# An antibody Fv on the strands and loops of ZYRO0C16302p

The surface covered by this Fv on ZYRO0C16302p, a *Zygosaccharomyces* protein, consisted mainly of strands bearing charged and hydrophobic side chains, bordered by the N-terminus and several loops. All structures were predicted, and every effect on binding was a computational judgment of the modelled interface rather than a measurement.

Target sequence: MRYEWSLFELHRLIFLEERLTELKELLGSNLNLDKLAINEHTTRIDLLQEHDDSINRFTIFCNAEMRVPMVLCFAGEDQWIQLLCSWLKSQGVIVLPIELDSQAMLSVADEIIGLKSYDTKLIFDVTTTDRNLRKLELEVDKESFQRLTRELTSHTALQDIIVPYIYQRSGMIIEKLPLTMISFTGAASITHDKIVVSSWSNDTLKKLLEVVQ

Starting Fv: VH: EVQLQESGPSLVKPSQTLSLTCSVTGDSIAGEELSWIRKFPGNKLEYMGYIDYADGTNYHPSLKSRISITRDTSKNQHYLQLSSVTTEDTATYYCANRLLRYWGEGTLVTVSA VL: DIVLTQSPATLSVTPGDSVSLSCRASQSVGNHLHWYQQKSHESPRLLIKYANQLKSGIPSRFSGSGSGTDFTLSINSVETEDFGMYFCQQTNAHPWTFGGGTKLEIK

Predicted complex (target, then binder):
Amino acid sequence: MRYEWSLFELHRLIFLEERLTELKELLGSNLNLDKLAINEHTTRIDLLQEHDDSINRFTIFCNAEMRVPMVLCFAGEDQWIQLLCSWLKSQGVIVLPIELDSQAMLSVADEIIGLKSYDTKLIFDVTTTDRNLRKLELEVDKESFQRLTRELTSHTALQDIIVPYIYQRSGMIIEKLPLTMISFTGAASITHDKIVVSSWSNDTLKKLLEVVQ
Amino acid sequence: EVQLQESGPSLVKPSQTLSLTCSVTGDSIAGEELSWIRKFPGNKLEYMGYIDYADGTNYHPSLKSRISITRDTSKNQHYLQLSSVTTEDTATYYCANRLLRYWGEGTLVTVSA
Amino acid sequence: DIVLTQSPATLSVTPGDSVSLSCRASQSVGNHLHWYQQKSHESPRLLIKYANQLKSGIPSRFSGSGSGTDFTLSINSVETEDFGMYFCQQTNAHPWTFGGGTKLEIK
């Protein structure tokens, strides 16, 4: 996918479908709004902005029963998300960028890849342990990843595969290091504030909504 | 540029399930979200529904009880299933991207005993 | 459902003529009205998006106008390659709907 996904918590429900005229004045007339009932308590609103040959995507999940009643996922050019966020704030909505901690990143990554294997890269922030080192990059090739997943049960979490493998090969204990990125070649890249995927799934979005809460 | 190609059986018996595949090649960004459209004899076009980048679906209300649109991103394929077909489902079936900017070549499906 | 009524159903012209095709919506669709061409044995292709925005690569002899309920596709100096079916489509409300089409044919 060309766009990186940025994520925001929105506190206060707002009925965007009733405000489409205002949103078109803000974001341009080439704006499409779709509303989807996901279940009895959760709705999803898609705003699709067609600009030349590209599409900026705003996906908003609404569930009044949750601690975070709205979650915004955005993929597109930054100017448009800044306009929407400013407008939301003017309407009394509290807008907070989501920052995933290391465990949330691993949980989302695990859901994205499922049982598949990839050339995998992990980056850790080591500046708190050695001021002369800034990052530690570790790689697991696809074939090694495949071997590890074949030898383990289907309930094994991604962390439980990679941490022992790295210790076994290098002697390094990476559990305590802050993860700043995990990347699967050709499939996904996840940082604290960005998710790059070739495609989402319902299960990935459900996991994301869970970890935000 | 994305290229879309429909495939599946050209003849289906009444009461069976019509199953079609849309294969996506080229620019994968445009092919992440697909729609299905059909053209009846007499040149009437019907928008059947779409599947989005996160498996969200939106179906034409008249088809909602019979239609399923799914995808397999590892194969770059999207699927249409229409259950309990009748001769009134005879049409040329097209896949297209979500906003109908790119269309497949279409495949004629005849529902006949 | 929003009904799109296209007129005329058939339009017979000589190459070089200028023509207008009409699409009327049963309720306002704003600018969410799009025009497609379908030639014999081909798939539809987009000509005009959002009432008046010519898709890249479409000849400038095609243009669109209108908003709300009344829309027009115009072709200045019809060429032999332009004969075929023309459909309007709205994306203002689900279900998205198409017009019944106008057949442009040689006189």
């Amino acid at each position: 996918m060309r766009y990186e996904w940025s994520l925001f918590e929105l506190h206060r429900l707002i009925f965007l479908e009733e405000r489409l005229t205002e949103l078109k004045e803000l974001l341009g007339s080439n704006l499409n709004l779709d509303k989807l009932a996901i279940n009895e308590h959760t709705t999803r609103i898609d705003l699709l902005q067609e600009h030349d040959d590209s599409i900026n995507r705003f996906t908003i999940f609404c569930n009044a029963e949750m601690r975070v009643p709205m979650v915004l996922c955005f993929a597109g050019e930054d100017q448009w998300i800044q306009l929407l966020c400013s407008w939301l704030k003017s309407q009394g909505v509290i807008v907070l960028p989501i920052e995933l901690d290391s465990q949330a990143m691993l949980s989302v990554a695990d859901e994205i890849i499922g049982l598949k294997s990839y050339d995998t890269k992990l980056i850790f922030d080591v500046t708190t342990t050695d001021r002369n080192l800034r990052k530690l990059e570790l790689e697991v090739d696809k074939e090694s990843f495949q071997r590890l997943t074949r030898e383990l049960t289907s309930h094994t979490a991604l962390q439980d595969i990679i941490v022992p493998y790295i210790y076994q090969r290098s002697g390094m204990i990476i559990e305590k290091l802050p993860l700043t990125m995990i990347s699967f070649t050709g499939a996904a890249s996840i940082t604290h504030d960005k998710i790059v995927v070739s495609s989402w799934s319902n299960d990935t979005l459900k996991k994301l909504l869970e970890v935000v809460q | 540029e994305v290229q879309l190609q429909e495939s599946g059986p050209s003849l289906v018996k009444p009461s069976q399930t019509l199953s079609l595949t849309c294969s996506v090649t080229g620019d994968s960004i445009a092919g992440e979200e697909l729609s299905w459209i059909r053209k009846f004899p007499g040149n009437k076009l019907e928008y059947m529904g779409y599947i989005d980048y996160a498996d969200g679906t939106n179906y034409h209300p008249s088809l909602k009880s019979r239609i399923s649109i799914t995808r397999d991103t590892s194969k770059n394929q999207h699927y249409l299933q229409l259950s309990s077909v009748t001769t009134e489902d005879t049409a040329t079936y097209y896949c297209a991207n979500r906003l109908l900017r790119y269309w497949g070549e279409g495949t004629l499906v005849t529902v006949s005993a | 459902d929003i009904v799109l009524t296209q007129s005329p159903a058939t339009l017979s012209v000589t190459p070089g003529d200028s023509v207008s095709l009409s699409c009327r919506a049963s309720q306002s669709v704003g600018n969410h009205l799009h025009w497609y061409q379908q030639k014999s044995h081909e798939s539809p292709r987009l000509l005009i998006k959002y009432a008046n925005q010519l898709k890249s690569g479409i000849p400038s002899r095609f243009s669109g106008s209108g908003s709300g309920t009344d829309f027009t596709l115009s072709i200045n100096s019809v060429e032999t390659e332009d004969f075929g079916m023309y459909f309007c489509q709205q994306t203002n409300a689900h279900p998205w709907t198409f017009g019944g089409g106008t057949k442009l044919e040689i006189k």

Binder residues are marked VH or VL and numbered sequentially along each chain; unmarked residues belong to the target. Initially, VH faced the N-terminus, the charged strands and the loop around W200, while VL lay mainly against K24, N30, N32 and E50. Each candidate was made from, and compared with, the incumbent, the best design up to that point.

## The charged strands and CDR-H3

The first candidate, VH E33W+R101K with VL K49H+H94K, was computed to be strongly unfavorable. In the incumbent, VH E33 formed a salt bridge with R57, VH R101 and VL K49 paired with E50, and VL H94 hydrogen-bonded to D34. Tryptophan cannot replace a carboxylate's charge, which may have mattered, but no reliable complex emerged and the cause could not be isolated.

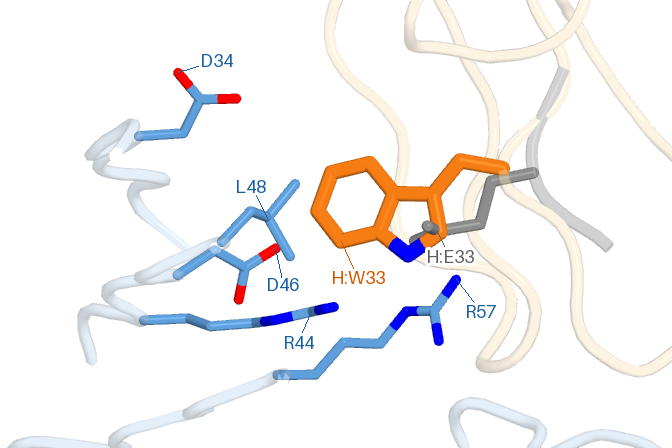
VH E33W, overlaid on the incumbent's pose near D34, R44 and R57, with the old side chain gray, the new one orange and target residues blue. Only one of the repeated predictions is pictured each time, with dashes for its possible hydrogen bonds; a bond that most other predictions lack is treated as absent in the text.

VH L99F was expected to help. The CDR-H3 leucine had only grazed N32, E50 and I55, whereas phenylalanine packed against N32, L48 and I55. Its larger, flat ring probably filled space over this partly hydrophobic patch, and the candidate became the incumbent.

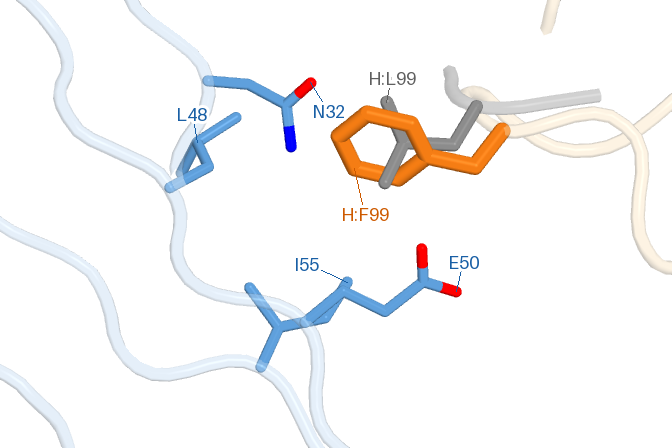
VH L99F beside N32, L48, E50 and I55.

## The aromatic contacts and the N-terminus

VH I29L+Y50F+Y53K with VL Y50R was expected to hurt severely. VH I29 had rested on M1 and Y3, and VH Y50 had hydrogen-bonded to D34. VH Y53 had packed against W5, R57 and W200, and VL Y50 had hydrogen-bonded to N32 and E50. Placing lysine near R57 while removing the tyrosines was plausibly costly, though the model could not place this Fv with confidence.

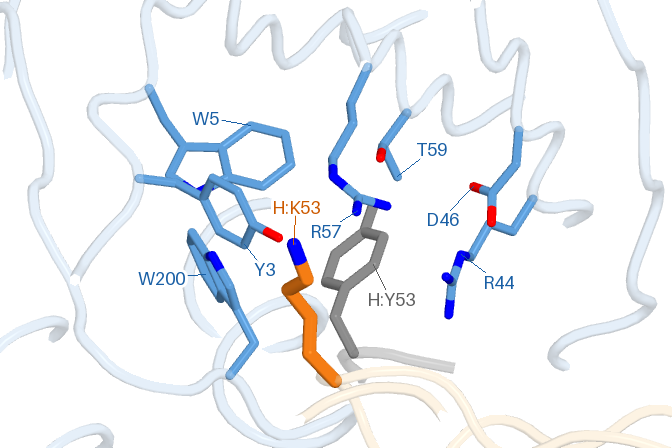
VH Y53K, overlaid on the incumbent's pose near W5, R57 and W200.

For VH I29W+Y53W+R98L with VL Q53G, the computed effect was highly unfavorable. Leucine could not preserve the salt bridge from VH R98 to D34, nor glycine the hydrogen bond from VL Q53 to N30. The tryptophans might also have crowded their sites, but without a dependable pose this remained conjecture.

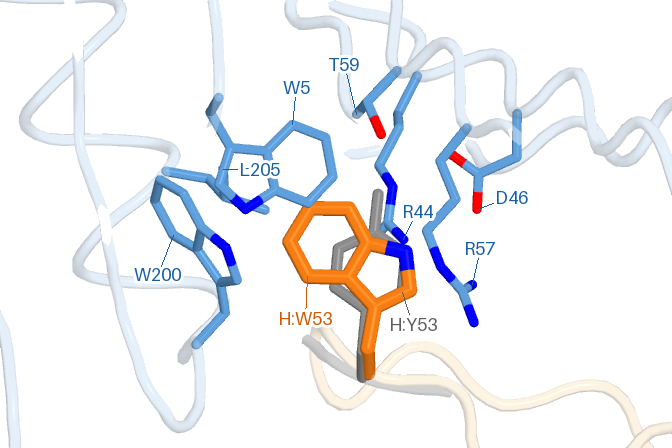
VH Y53W, overlaid on the incumbent's pose near W5, T59 and W200.

VH S28P+I29N+R101M with VL H32I was computed to be very unfavorable. VH S28 had no lasting contact, but VH R101 had paired with E50, and VL H32 had hydrogen-bonded to K24, N32 and the L31 backbone. Nonpolar replacements could not sustain those interactions, a possible reason why no credible complex was obtained. The incumbent still carried only VH L99F.

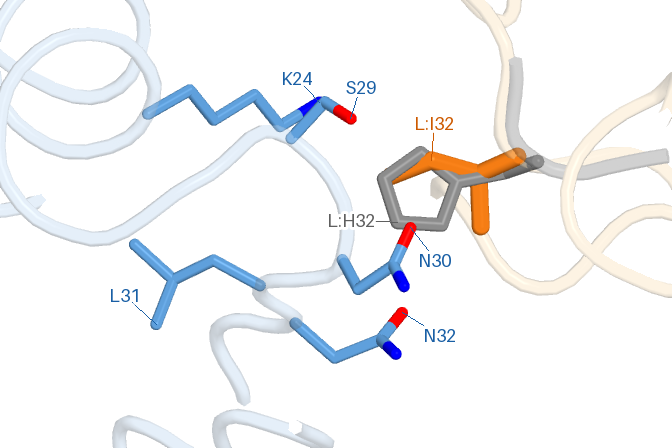
VL H32I beside K24, L31 and N32.

## CDR-H2 and the surface around W200

VH E33D+G56S was computed to be favorable. The shorter aspartate kept the salt bridge to R57, while serine added a hydrogen bond to N202 where glycine had merely brushed L36 and R44. Nearby, VH A30 settled against S198 and VH A54 against W200, although VH Y50 and VH R71 lost hydrogen bonds. Either substitution could have supplied the gain, and both were carried forward.

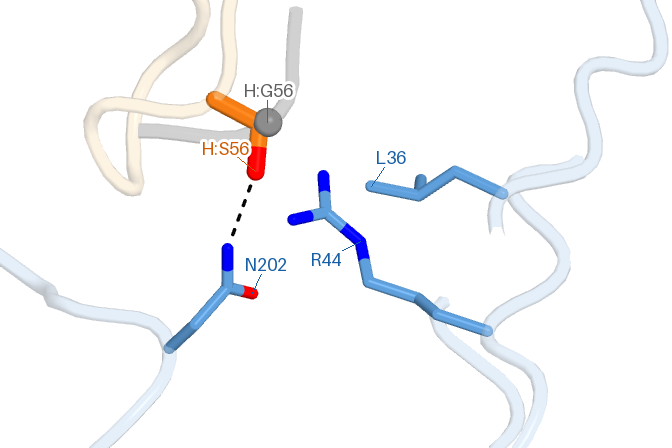
VH G56S beside L36, R44 and N202.

VH A30P+A54H+N58R with VL T91S was expected to help. VH A54 had contacted W200 and S201, whereas histidine packed against W5, R44, T59, W200 and L205. It also hydrogen-bonded to T59 and the W200 backbone, and its main chain bonded to that of N202. A ring with polar nitrogens seemed well suited to this mixed pocket, where it took over contacts from VH Y53.

VH R58 reached the K35 backbone and VH E32 gained a salt bridge to R57, while VH P30 and VL S91 touched the target only lightly. The whole set entered the incumbent, with no substitution individually proven responsible.

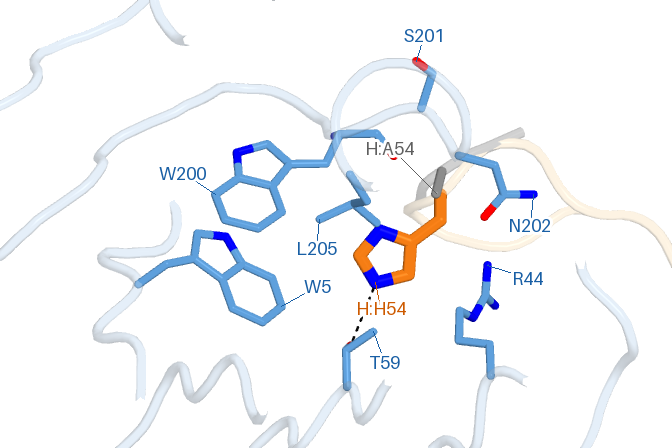
VH A54H among W5, R44, T59, W200, N202 and L205.

VH R58Y was computed to be essentially neutral. Tyrosine lost the hydrogen bond to the K35 backbone and found no steady partner, while VL N31 gained a bond to S29. The arginine's contact therefore appeared dispensable, although the incumbent was retained.

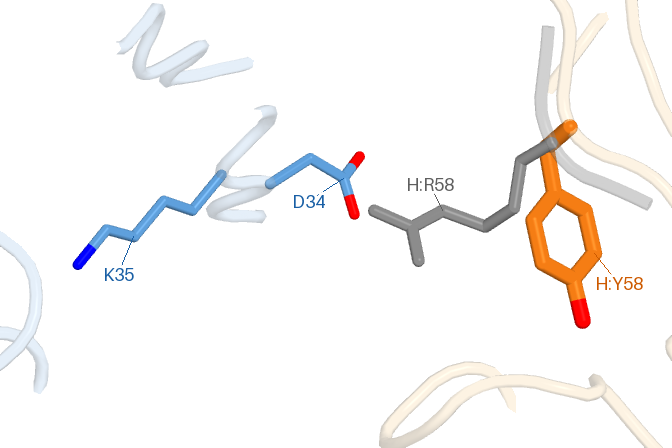
VH R58Y near D34 and K35.

## CDR-H3 and the CDR-H1 border

VH F99I was expected to hurt. Isoleucine still packed against E50 and I55 but no longer against N32 or L48. Together with the earlier leucine, this suggested that hydrophobicity alone was insufficient and that the patch favored the reach of a ring. Phenylalanine stayed.

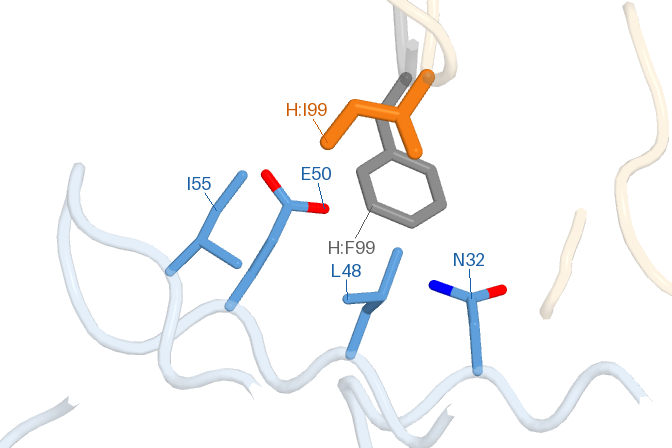
VH F99I beside N32, L48, E50 and I55.

With VH I29T, little change in binding was expected. The smaller, more polar threonine kept the contact with Y3 but gave up M1, implying that packing on the terminal methionine contributed little. The substitution was not adopted.

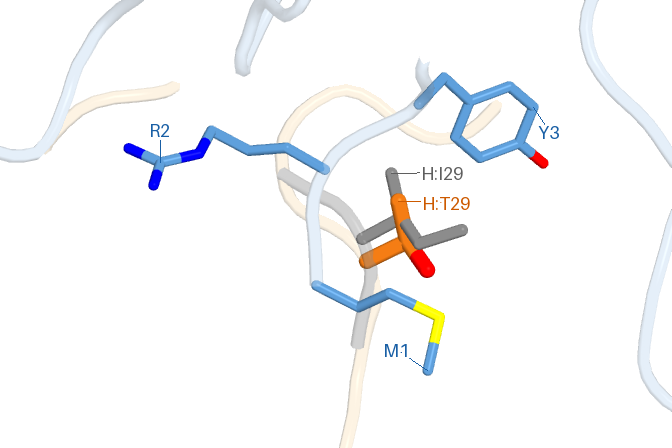
VH I29T beside M1, R2 and Y3.

VH P30K+E32P+H54A+S56G was computed to be unfavorable. Proline at VH 32 still touched Y3 but lost the hydrogen bond to it and the salt bridge to R57. Alanine largely vacated the histidine's pocket, and glycine surrendered the serine's bonds to R44 and N202. New packing of VH K30 on I55 apparently did not compensate. The result supported the earlier CDR-H2 changes without separating them from the loss of VH E32, and the incumbent stood.

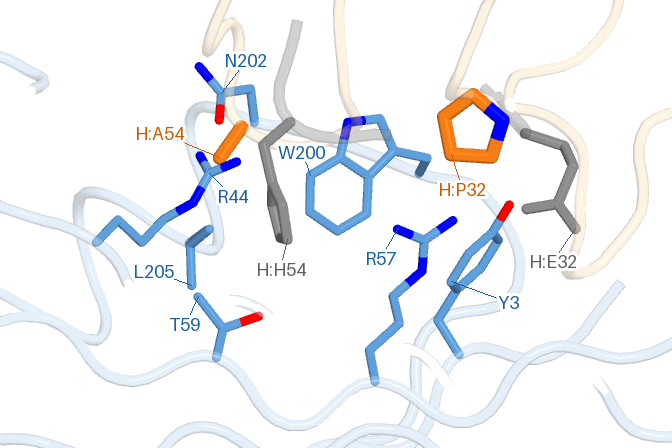
VH H54A and VH E32P near Y3, R44, R57, T59 and W200.

## The VL edge and CDR-H2

VL S91D was expected neither to help nor to hurt. Serine had lain at the fringe of N32, and aspartate made a backbone hydrogen bond with that residue. The added carboxylate found no salt-bridge partner, perhaps explaining the lack of benefit, and serine was kept.

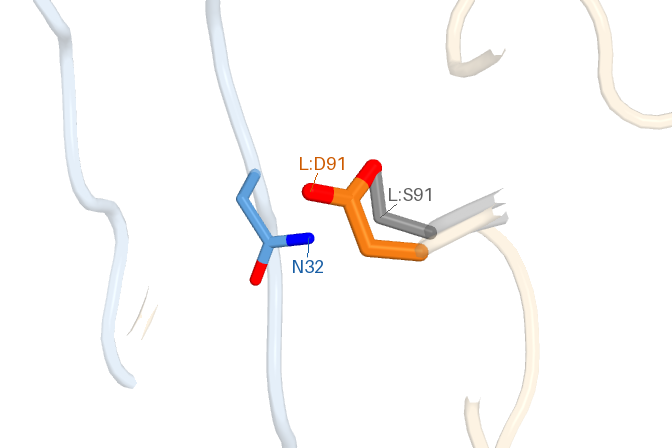
VL S91D beside N32.

The computed effect of VL Q53R was negligible. Glutamine's hydrogen bond to N30 gave way to a glancing contact, suggesting that this bond mattered little. The incumbent was unchanged.

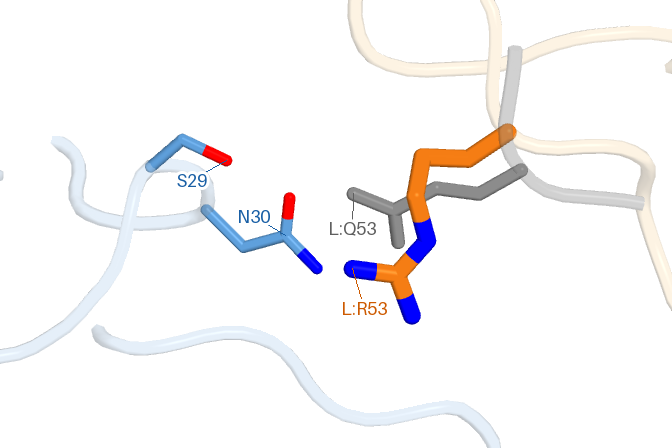
VL Q53R near S29 and N30.

VH Y50M+D52G+Y53R+D55K was expected to hurt greatly. VH Y50 and VH D55 had contributed little direct contact, but VH D52 had paired with R44, and VH Y53 had packed against Y3, W5 and S198 through W200. Removing that ring and making the loop more positive near R44 and R57 could both have interfered. No trustworthy pose was available to distinguish these explanations.

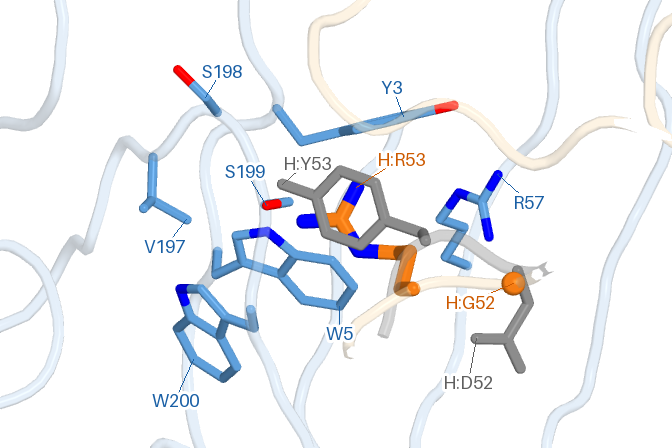
VH Y53R and VH D52G, overlaid on the incumbent's pose near Y3, W5, R57 and W200.

VH Y53H+F99G with VL K49L+Y50L was computed to be strongly unfavorable, and its placement was uncertain. Glycine removed the ring over L48 and I55, and histidine shortened the aromatic side chain beside W5. The leucines could not reproduce the hydrogen bonds from VL K49 to the target's D52 backbone or from VL Y50 to N32 and E50. The losses probably accumulated across both chains.

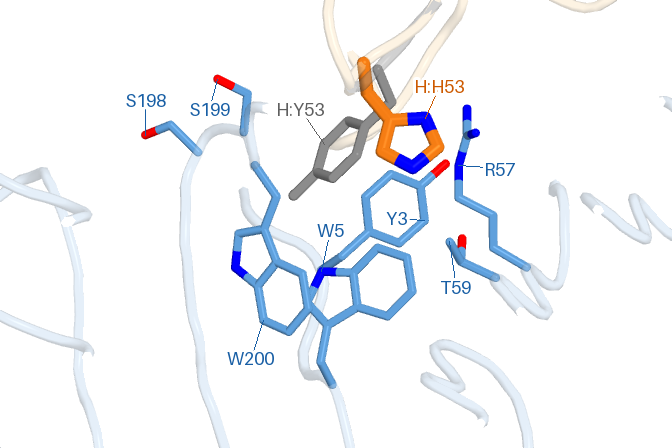
VH Y53H, overlaid on the incumbent's pose near Y3, W5 and W200.

VH D55E was computed to make no appreciable difference. Aspartate had no persistent partner, and the longer glutamate only skimmed S201, consistent with a peripheral position. It was not carried forward.

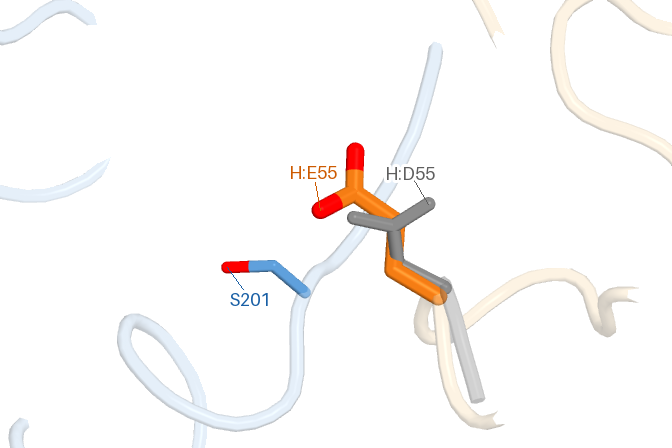
VH D55E near S201.

## The assembled interface

The best design carried VH A30P+E33D+A54H+G56S+N58R+L99F and VL T91S. Its interface was confidently modelled, and its predicted binding was far more favorable than that of the starting Fv.

Final Fv: VH: EVQLQESGPSLVKPSQTLSLTCSVTGDSIPGEDLSWIRKFPGNKLEYMGYIDYHDSTRYHPSLKSRISITRDTSKNQHYLQLSSVTTEDTATYYCANRFLRYWGEGTLVTVSA VL: DIVLTQSPATLSVTPGDSVSLSCRASQSVGNHLHWYQQKSHESPRLLIKYANQLKSGIPSRFSGSGSGTDFTLSINSVETEDFGMYFCQQSNAHPWTFGGGTKLEIK

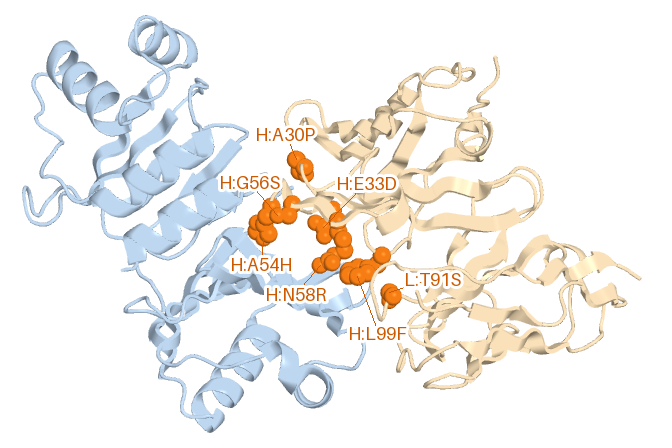
The final complex, with the target pale blue, the binder pale orange and side chains that differ from the start as orange spheres.

The predictions favored rings on the target's hydrophobic patches. Phenylalanine at VH 99, over L48 and I55, had the clearest support because it was tested alone. Evidence from combined substitutions favored tyrosine at VH 53 beside W5 and W200, histidine at VH 54 near T59, and serine at VH 56 for N202.

Around these, the favored design matched the target's charges, with acids at VH 32, 33 and 52 facing R57 and R44, and arginines at VH 98 and 101 facing D34 and E50. VL H32 and VL Y50 supplied hydrogen bonds around N32. VH 29, 55 and 58 and VL 53 and 91 each tolerated the replacement tested alone. The changes to avoid, according to the predictions, were a smaller aliphatic side chain at VH 99 and the simultaneous replacement of several established aromatic or charged contacts.